The target is a RidA family protein from Pseudomonadota: HPSPDVKVQTAKVLEKIDGFLEQAGIDKTRLVSAQVWLADIARDFAGMNEVWDAWVPAGHAPARATVEAKLAAPHLLVEIAVVAAQR

The starting binder is a nanobody, numbered sequentially along its chain: QVQLVETGGGLVQPGGSLRLSCTASGFTFKKYDMNWVRQAPGKGLEWLSLILTVLGVPSYADSVKGRFTISRDNAKNTLYLQMNSLQPDDTAVYFCARSNPLSDDPYSLDKAHWGQGTQVTVSS

The two are predicted to dock like this:
């Protein structure tokens, strides 16, 4: 079983967010805010950011807060929640 | 029909390099996460690498990190594995595998589609 990888987990969470936004009839340019929780911020902040920065649309970055927290399971490295504006 | 065909295997000396290709057909290649997995003689399957559809983010098993590079060319429906600094314990049949897109675990190969494999032999 492969070791957990924050870049992979971040990318999969963002893929799910894209899917949710699509179902709501909007896209990520409608994001207003994001909250990121990392299990180990010292270790994983840079890797999470690399994926996040590549994903965020130019000129439409949401307000973001990133903190360390104990997550729901030991191999979870990142959780992300977003708020988006209606159509 | 989903088809994955691995090529590029062969005999190489220790320290050498090989580039494996996996040509995909029967599905929309760019929409699927793709994997490389190997099986050494008399051993179980060992996952090596994953490349996501999202931003082409790669991931590697510790045993190959720094020596192997996964990449994809969506225009050619082809997955690649560049293998450098090969050693005898890299000898195995190498498979590409299409991830199950409905799985919550990005590393799960449950219900994945598999190629037939290509033999890599590292021997002096």
């Amino acid at each position: 079983h492969p070791s957990p990888d924050v870049k992979v987990q971040t990318a999969k969470v963002l893929e799910k967010i894209d899917g949710f936004l699509e179902q709501a009839g909007i896209d990520k340019t409608r994001l207003v805010s994001a909250q990121v929780w990392l299990a180990d911020i010292a270790r994983d902040f840079a890797g999470m950011n690399e994926v996040w920065d590549a994903w965020v649309p130019a000129g439409h970055a949401p307000a973001r807060a990133t903190v360390e927290a104990k997550l729901a399971a030991p191999h979870l490295l990142v959780e992300i929640a977003v708020v988006a504006a209606q159509r | 029909q989903v088809q994955l065909v691995e090529t590029g295997g062969g005999l190489v000396q220790p320290g050498g390099s090989l580039r494996l290709s996996c040509t995909a057909s029967g599905f929309t290649f760019k929409k699927y996460d793709m994997n490389w997995v190997r099986q050494a003689p008399g051993k179980g399957l060992e996952w090596l690498s994953l490349i996501l559809t999202v931003l082409g983010v790669p991931s590697y098993a510790d045993s190959v990190k720094g020596r192997f590079t996964i990449s994809r060319d969506n225009a050619k429906n082809t997955l690649y594995l560049q293998m450098n600094s090969l050693q005898p314990d890299d000898t195995a049949v190498y498979f590409c595998a299409r991830s199950n897109p409905l799985s919550d675990d990005p590393y799960s190969l449950d219900k994945a589609h598999w190629g037939q494999g290509t033999q890599v032999t590292v021997s002096s």

All structures and outcomes here are computed rather than measured, so every statement about binding is a prediction drawn from a modeled interface.

The first design changes serine 59 to threonine in CDR2 and tyrosine 107 to valine in CDR3, and it ranks far lower than the starting nanobody, which serves as the baseline. In the baseline, Ser59 hydrogen bonds to target Asp5, and the Tyr107 ring lies against target Pro2 and Val8. The edited binder has no reliable placement on the target. An added methyl group at 59 or the missing ring at 107 could be responsible, and neither edit is kept.

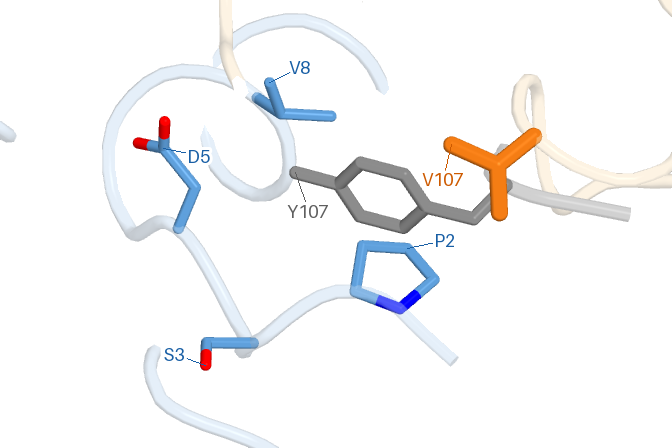
Tyrosine 107 to valine, laid onto the baseline pose, with the old side chain in gray, the new one in orange and target Pro2, Ser3, Asp5 and Val8 in blue. The close-ups each come from a single predicted structure, whose polar contacts are dashed; the text counts only contacts that most of the models share.

Changing aspartate 33 to glutamate in CDR1 and proline 58 to valine in CDR2 gives a design that ranks lower. Binder Asp33 forms a salt bridge with target Lys12 while sitting near the like charge of target Glu15, and Pro58 only grazes target Asp5 and Val8. The new pose is uncertain. A longer acid may fit less well between those charges, or losing proline may loosen the binder's backbone.

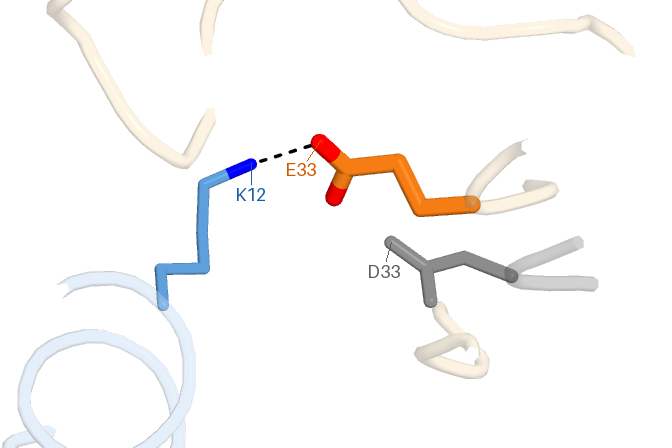
Aspartate 33 to glutamate, shown with target Lys12.

With leucine 52 to tyrosine in CDR2 and tyrosine 107 to glutamine, the binder ranks far below the baseline. Leu52 normally rests against Val8 and Lys12 on a target helix, and Tyr107 also covers target Val8. No dependable complex emerges. The edits put a bulky ring and a polar amide beside the same nonpolar patch, but their effects cannot be separated here.

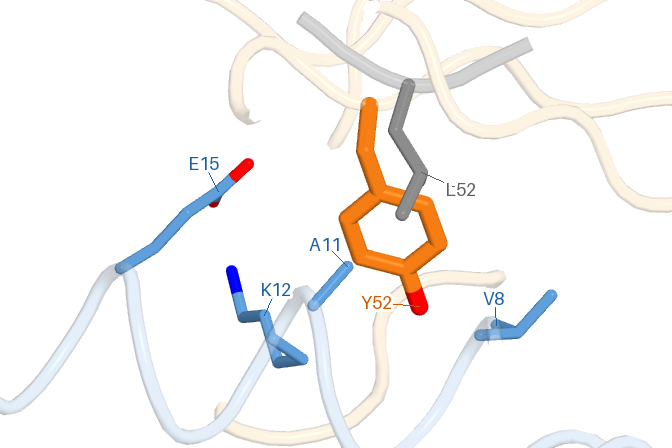
Leucine 52 to tyrosine beside target Val8, Ala11, Lys12 and Glu15.

The next design combines valine 57 to methionine in CDR2 with tyrosine 107 to valine and ranks about level with the baseline. Val57 touches target Lys7, Val8 and Ala11, and methionine keeps Lys7 and Val8. Val107 loses target Val8 and scarcely reaches Pro2. Elsewhere, binder Leu52 gains target Ala11, binder Asp104 forms a salt bridge with target Lys16, and binder Pro106 meets target Pro4. These gains may offset the losses. The baseline stays, though the tolerance of Val107 here casts suspicion on Thr59 in the first design.

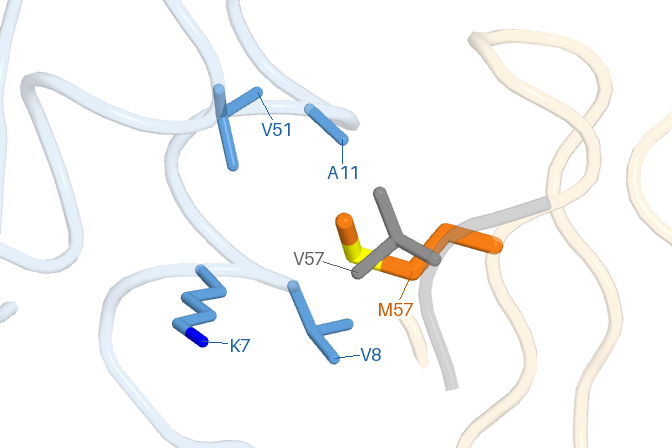
Valine 57 to methionine among target Lys7, Val8, Ala11 and Val51.

Pairing leucine 52 to glutamate with tyrosine 107 to valine sends the ranking far lower. The model cannot settle on a pose, so nothing can be said of what replaces leucine's contacts with target Val8 and Lys12. Since Val107 is tolerated alongside Met57, Glu52 is the likelier cause. A carboxylate is costly to bury against valine, even with a lysine nearby.

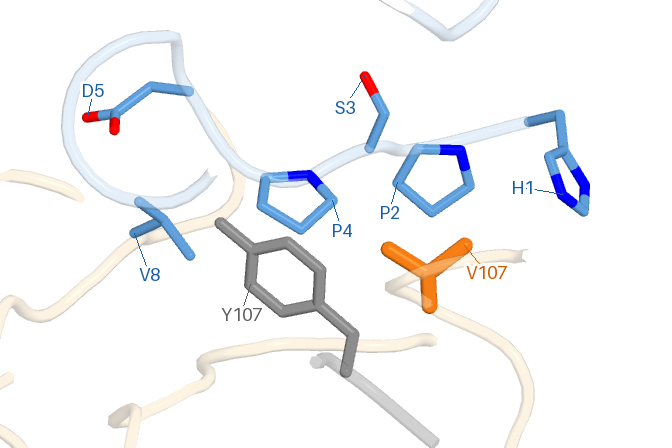
Tyrosine 107 to valine, with target His1 through Asp5 and Val8.

A single edit in CDR2, leucine 50 to tyrosine, also ranks far lower. Leu50 makes a nonpolar contact with target Val8, whereas the tyrosine variant cannot be placed with confidence. Binder Leu52, Val57, Pro106 and Tyr107 all converge on that same valine, which probably leaves little room for a rigid ring.

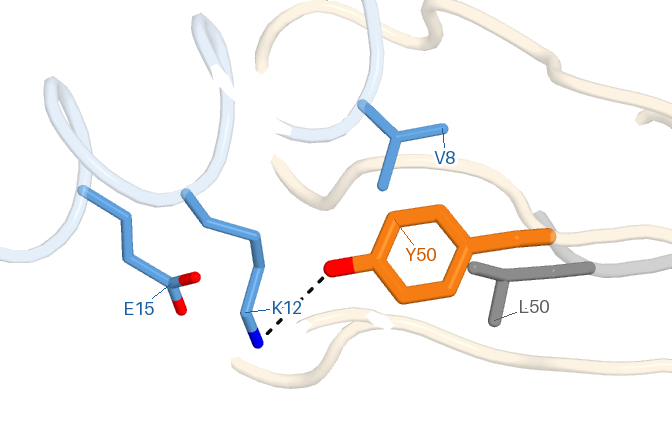
Leucine 50 to tyrosine near target Val8, Lys12 and Glu15.

Valine 54 to glutamine and serine 59 to arginine, both in CDR2, together rank far below the baseline. Val54 sits against target Ala11 and Glu15, and Ser59 bonds to target Asp5. Arginine could in principle pair with that aspartate, but the variant yields no trustworthy pose. Its bulk, or the polarity of glutamine against the target helix, may be the obstacle.

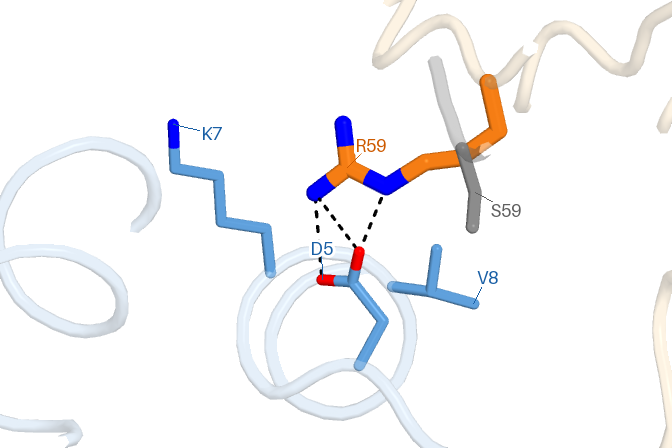
Serine 59 to arginine, shown with target Asp5, Lys7 and Val8.

The design carrying leucine 52 to isoleucine and tyrosine 107 to phenylalanine ranks lower. Phe107 retains the ring's contacts with target Pro2 and Val8, while Ile52 keeps target Lys12 but trades Val8 for Ala11. Its neighbors shift too: binder Val54 gains a backbone hydrogen bond to target Glu15 and loses Ala11, and binder Leu55 exchanges target Ala54 for Ala11. This suggests that branching close to the backbone at 52 unsettles CDR2, although the missing hydroxyl at 107 may contribute.

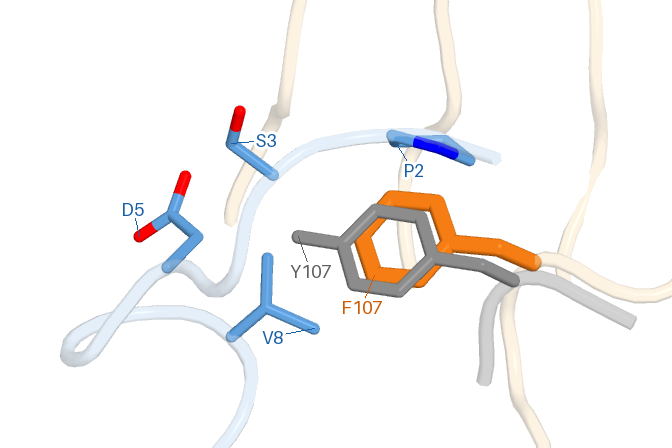
Tyrosine 107 to phenylalanine beside target Pro2, Ser3, Asp5 and Val8.

Tyrosine 107 to glutamine and lysine 111 to glycine, both in CDR3, produce a design that ranks higher. Gln107 gives up target Val8, stays against Pro2 and hydrogen bonds to the backbone of Ser3, a natural partner for an amide. Binder Asp104 also gains a salt bridge with target Lys16. Position 111 has no persistent contact as either lysine or glycine, so any effect there is presumably indirect, perhaps through loop shape. Neither edit can take the credit alone, and both enter the baseline.

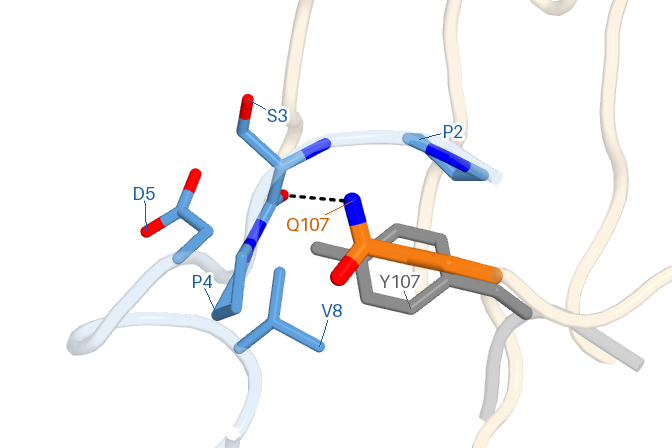
Tyrosine 107 to glutamine, with target Pro2, Ser3, Pro4, Asp5 and Val8.

Against this new baseline, valine 57 to glutamate with proline 106 to glutamine ranks far lower. Val57 lies on target Lys7, Val8 and Ala11, and Pro106 in CDR3 leans on target Lys12. With both replaced, the binder's position is unresolved. Charge on a largely nonpolar helix face is a plausible cause, as is the loss of proline's restraint on the loop.

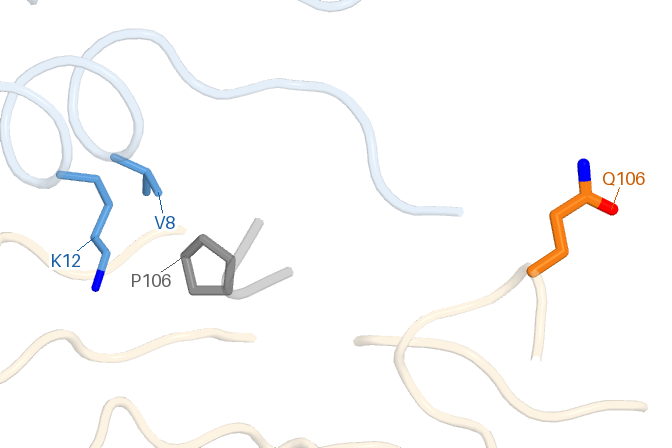
Proline 106 to glutamine, laid onto the baseline pose beside target Val8 and Lys12.

A much lower rank follows from leucine 52 to phenylalanine combined with serine 108 to aspartate. Leu52 contacts target Val8 and Lys12, while Ser108 in CDR3 has no lasting contact, and the variant lacks a reliable pose. The result resembles that of Tyr52 and suggests a space too tight for a ring, though neither aromatic edit is tested alone.

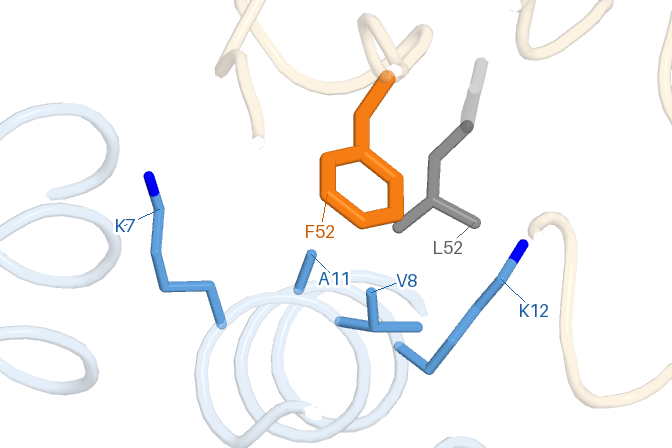
Leucine 52 to phenylalanine among target Lys7, Val8, Ala11 and Lys12.

Serine 59 to asparagine, made by itself, ranks far lower. Serine's small hydroxyl bonds to target Asp5, and although asparagine can also donate a hydrogen bond, no convincing complex is modeled. Taken with the threonine and arginine designs, this implies that the position has little tolerance for anything larger than serine.

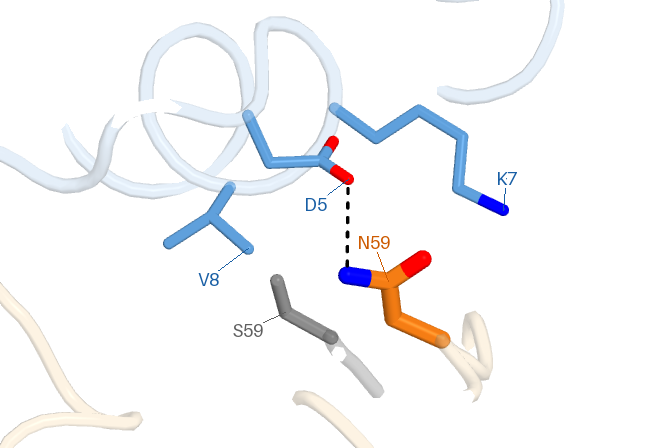
Serine 59 to asparagine near target Asp5, Lys7 and Val8.

Editing leucine 55 to isoleucine and serine 108 to tyrosine leaves the design ranked far below the baseline. Leu55 reaches from CDR2 to Ala54 and Trp55 on another target helix, whereas Ser108 makes no consistent contact. The new arrangement is too uncertain to interpret. Isoleucine may lack leucine's reach, or a large ring at 108 may disturb CDR3.

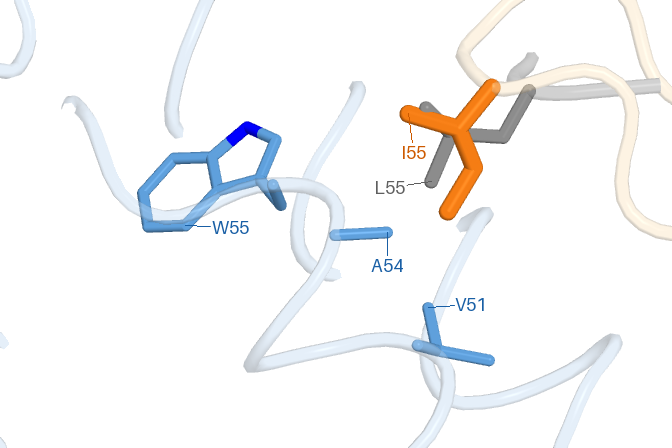
Leucine 55 to isoleucine, shown with target Val51, Ala54 and Trp55.

With valine 54 to isoleucine as its only edit, the next design ranks far higher. Ile54 preserves valine's contacts with target Ala11 and Glu15 and extends to target Leu14. The added carbon appears to fill nonpolar space along the helix while keeping the branched shape that already fits. This edit is carried into the baseline.

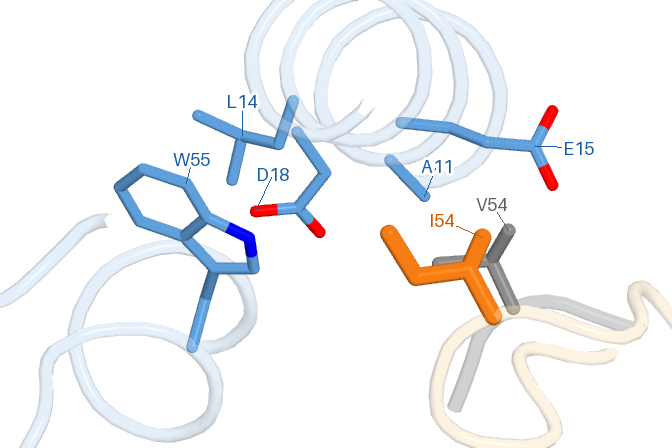
Valine 54 to isoleucine among target Ala11, Leu14, Glu15, Asp18 and Trp55.

Valine 57 to tyrosine then ranks far lower. In the current baseline, Val57 touches target Lys7 and Ala11. Tyrosine leaves Ala11, lies against target Asp5, Lys7 and Val8, and hydrogen bonds to Asp5. Binder Gln107 adds contact with target Pro4 and hydrogen bonds to the backbone of Ser3 and Asp5, but binder Leu55 loses target Trp55. The ring may tip the binder toward the target's N-terminal loop, where new polar contacts seem not to repay the lost nonpolar packing.

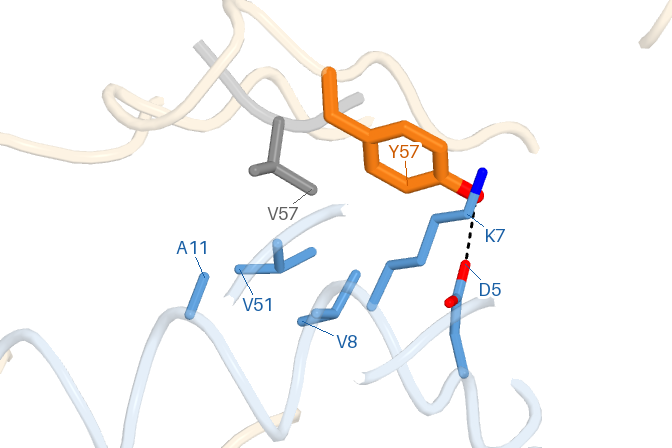
Valine 57 to tyrosine beside target Asp5, Lys7, Val8, Ala11 and Val51.

Changing threonine 53 to alanine in CDR2 and glutamine 107 back to tyrosine gives a design that ranks higher. Thr53 hydrogen bonds to target Glu15, which alanine only brushes. Gln107 rests on target Pro2, and the restored ring covers both Pro2 and Val8. Meanwhile, binder Leu50 loses target Val8, and binder Ser59 loses its bond to target Asp5. Broader ring packing may help, but with these losses the contacts do not fully explain the gain. Both edits are kept, with their shares unknown.

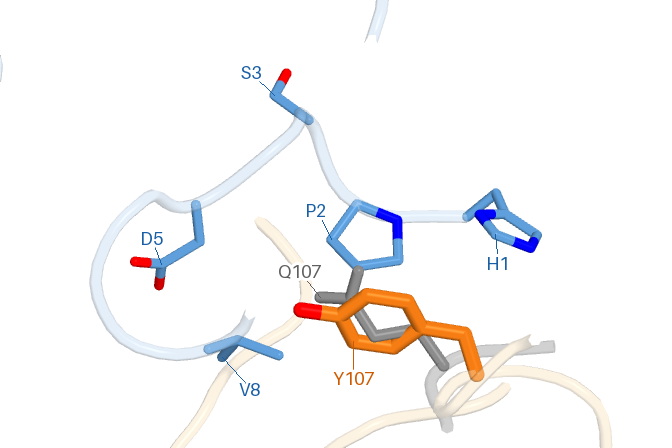
Glutamine 107 to tyrosine, with target His1, Pro2, Ser3, Asp5 and Val8.

This last design is the best overall, ranking far higher than the start, and its interface is predicted with confidence. Its net edits are threonine 53 to alanine, valine 54 to isoleucine and lysine 111 to glycine.

Its sequence is: QVQLVETGGGLVQPGGSLRLSCTASGFTFKKYDMNWVRQAPGKGLEWLSLILAILGVPSYADSVKGRFTISRDNAKNTLYLQMNSLQPDDTAVYFCARSNPLSDDPYSLDGAHWGQGTQVTVSS

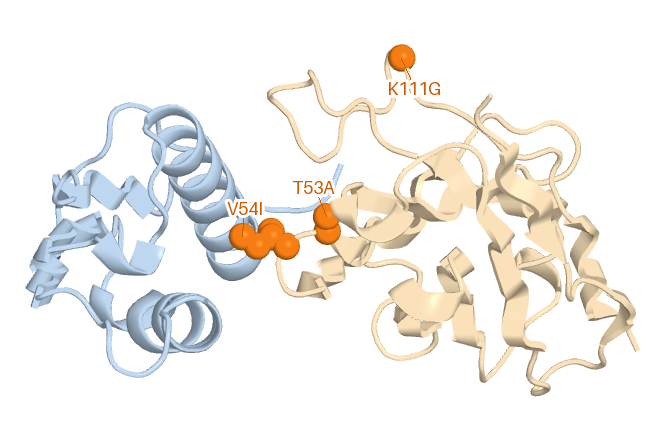
The whole final complex, with the target in pale blue, the binder in pale orange and the side chains that differ from the start as orange spheres.

For this target, the predictions favor closely fitted aliphatic side chains in CDR2. Binder Leu52 covers target Val8 and Lys12, Val57 covers target Lys7, Val8 and Ala11, and Leu55 reaches target Ala54 and Trp55. Isoleucine at binder position 54, extending to target Leu14, gives the clearest gain in predicted binding. Around this core, binder Asp33 pairs with target Lys12, Pro106 lies on target Val8 and Lys12, framework Trp47 meets target Pro2, and Asp105 hydrogen bonds to target His1. Binder position 107 accepts several side chains depending on the accompanying edits, with tyrosine over target Pro2 and Val8 in the best design. Small residues suit binder positions 53 and 59, although the best design retains the original hydrogen bond at neither.

The predictions disfavor tyrosine at binder positions 50 and 57 and enlargement of Ser59. On the weaker evidence of paired edits, they also disfavor rings or altered branching at 52, acids at 52 or 57, glutamine at 54, and replacement of Asp33, Leu55, Pro58 or Pro106. Overall, they favor a small nonpolar extension into available space over added bulk or charge around target Val8.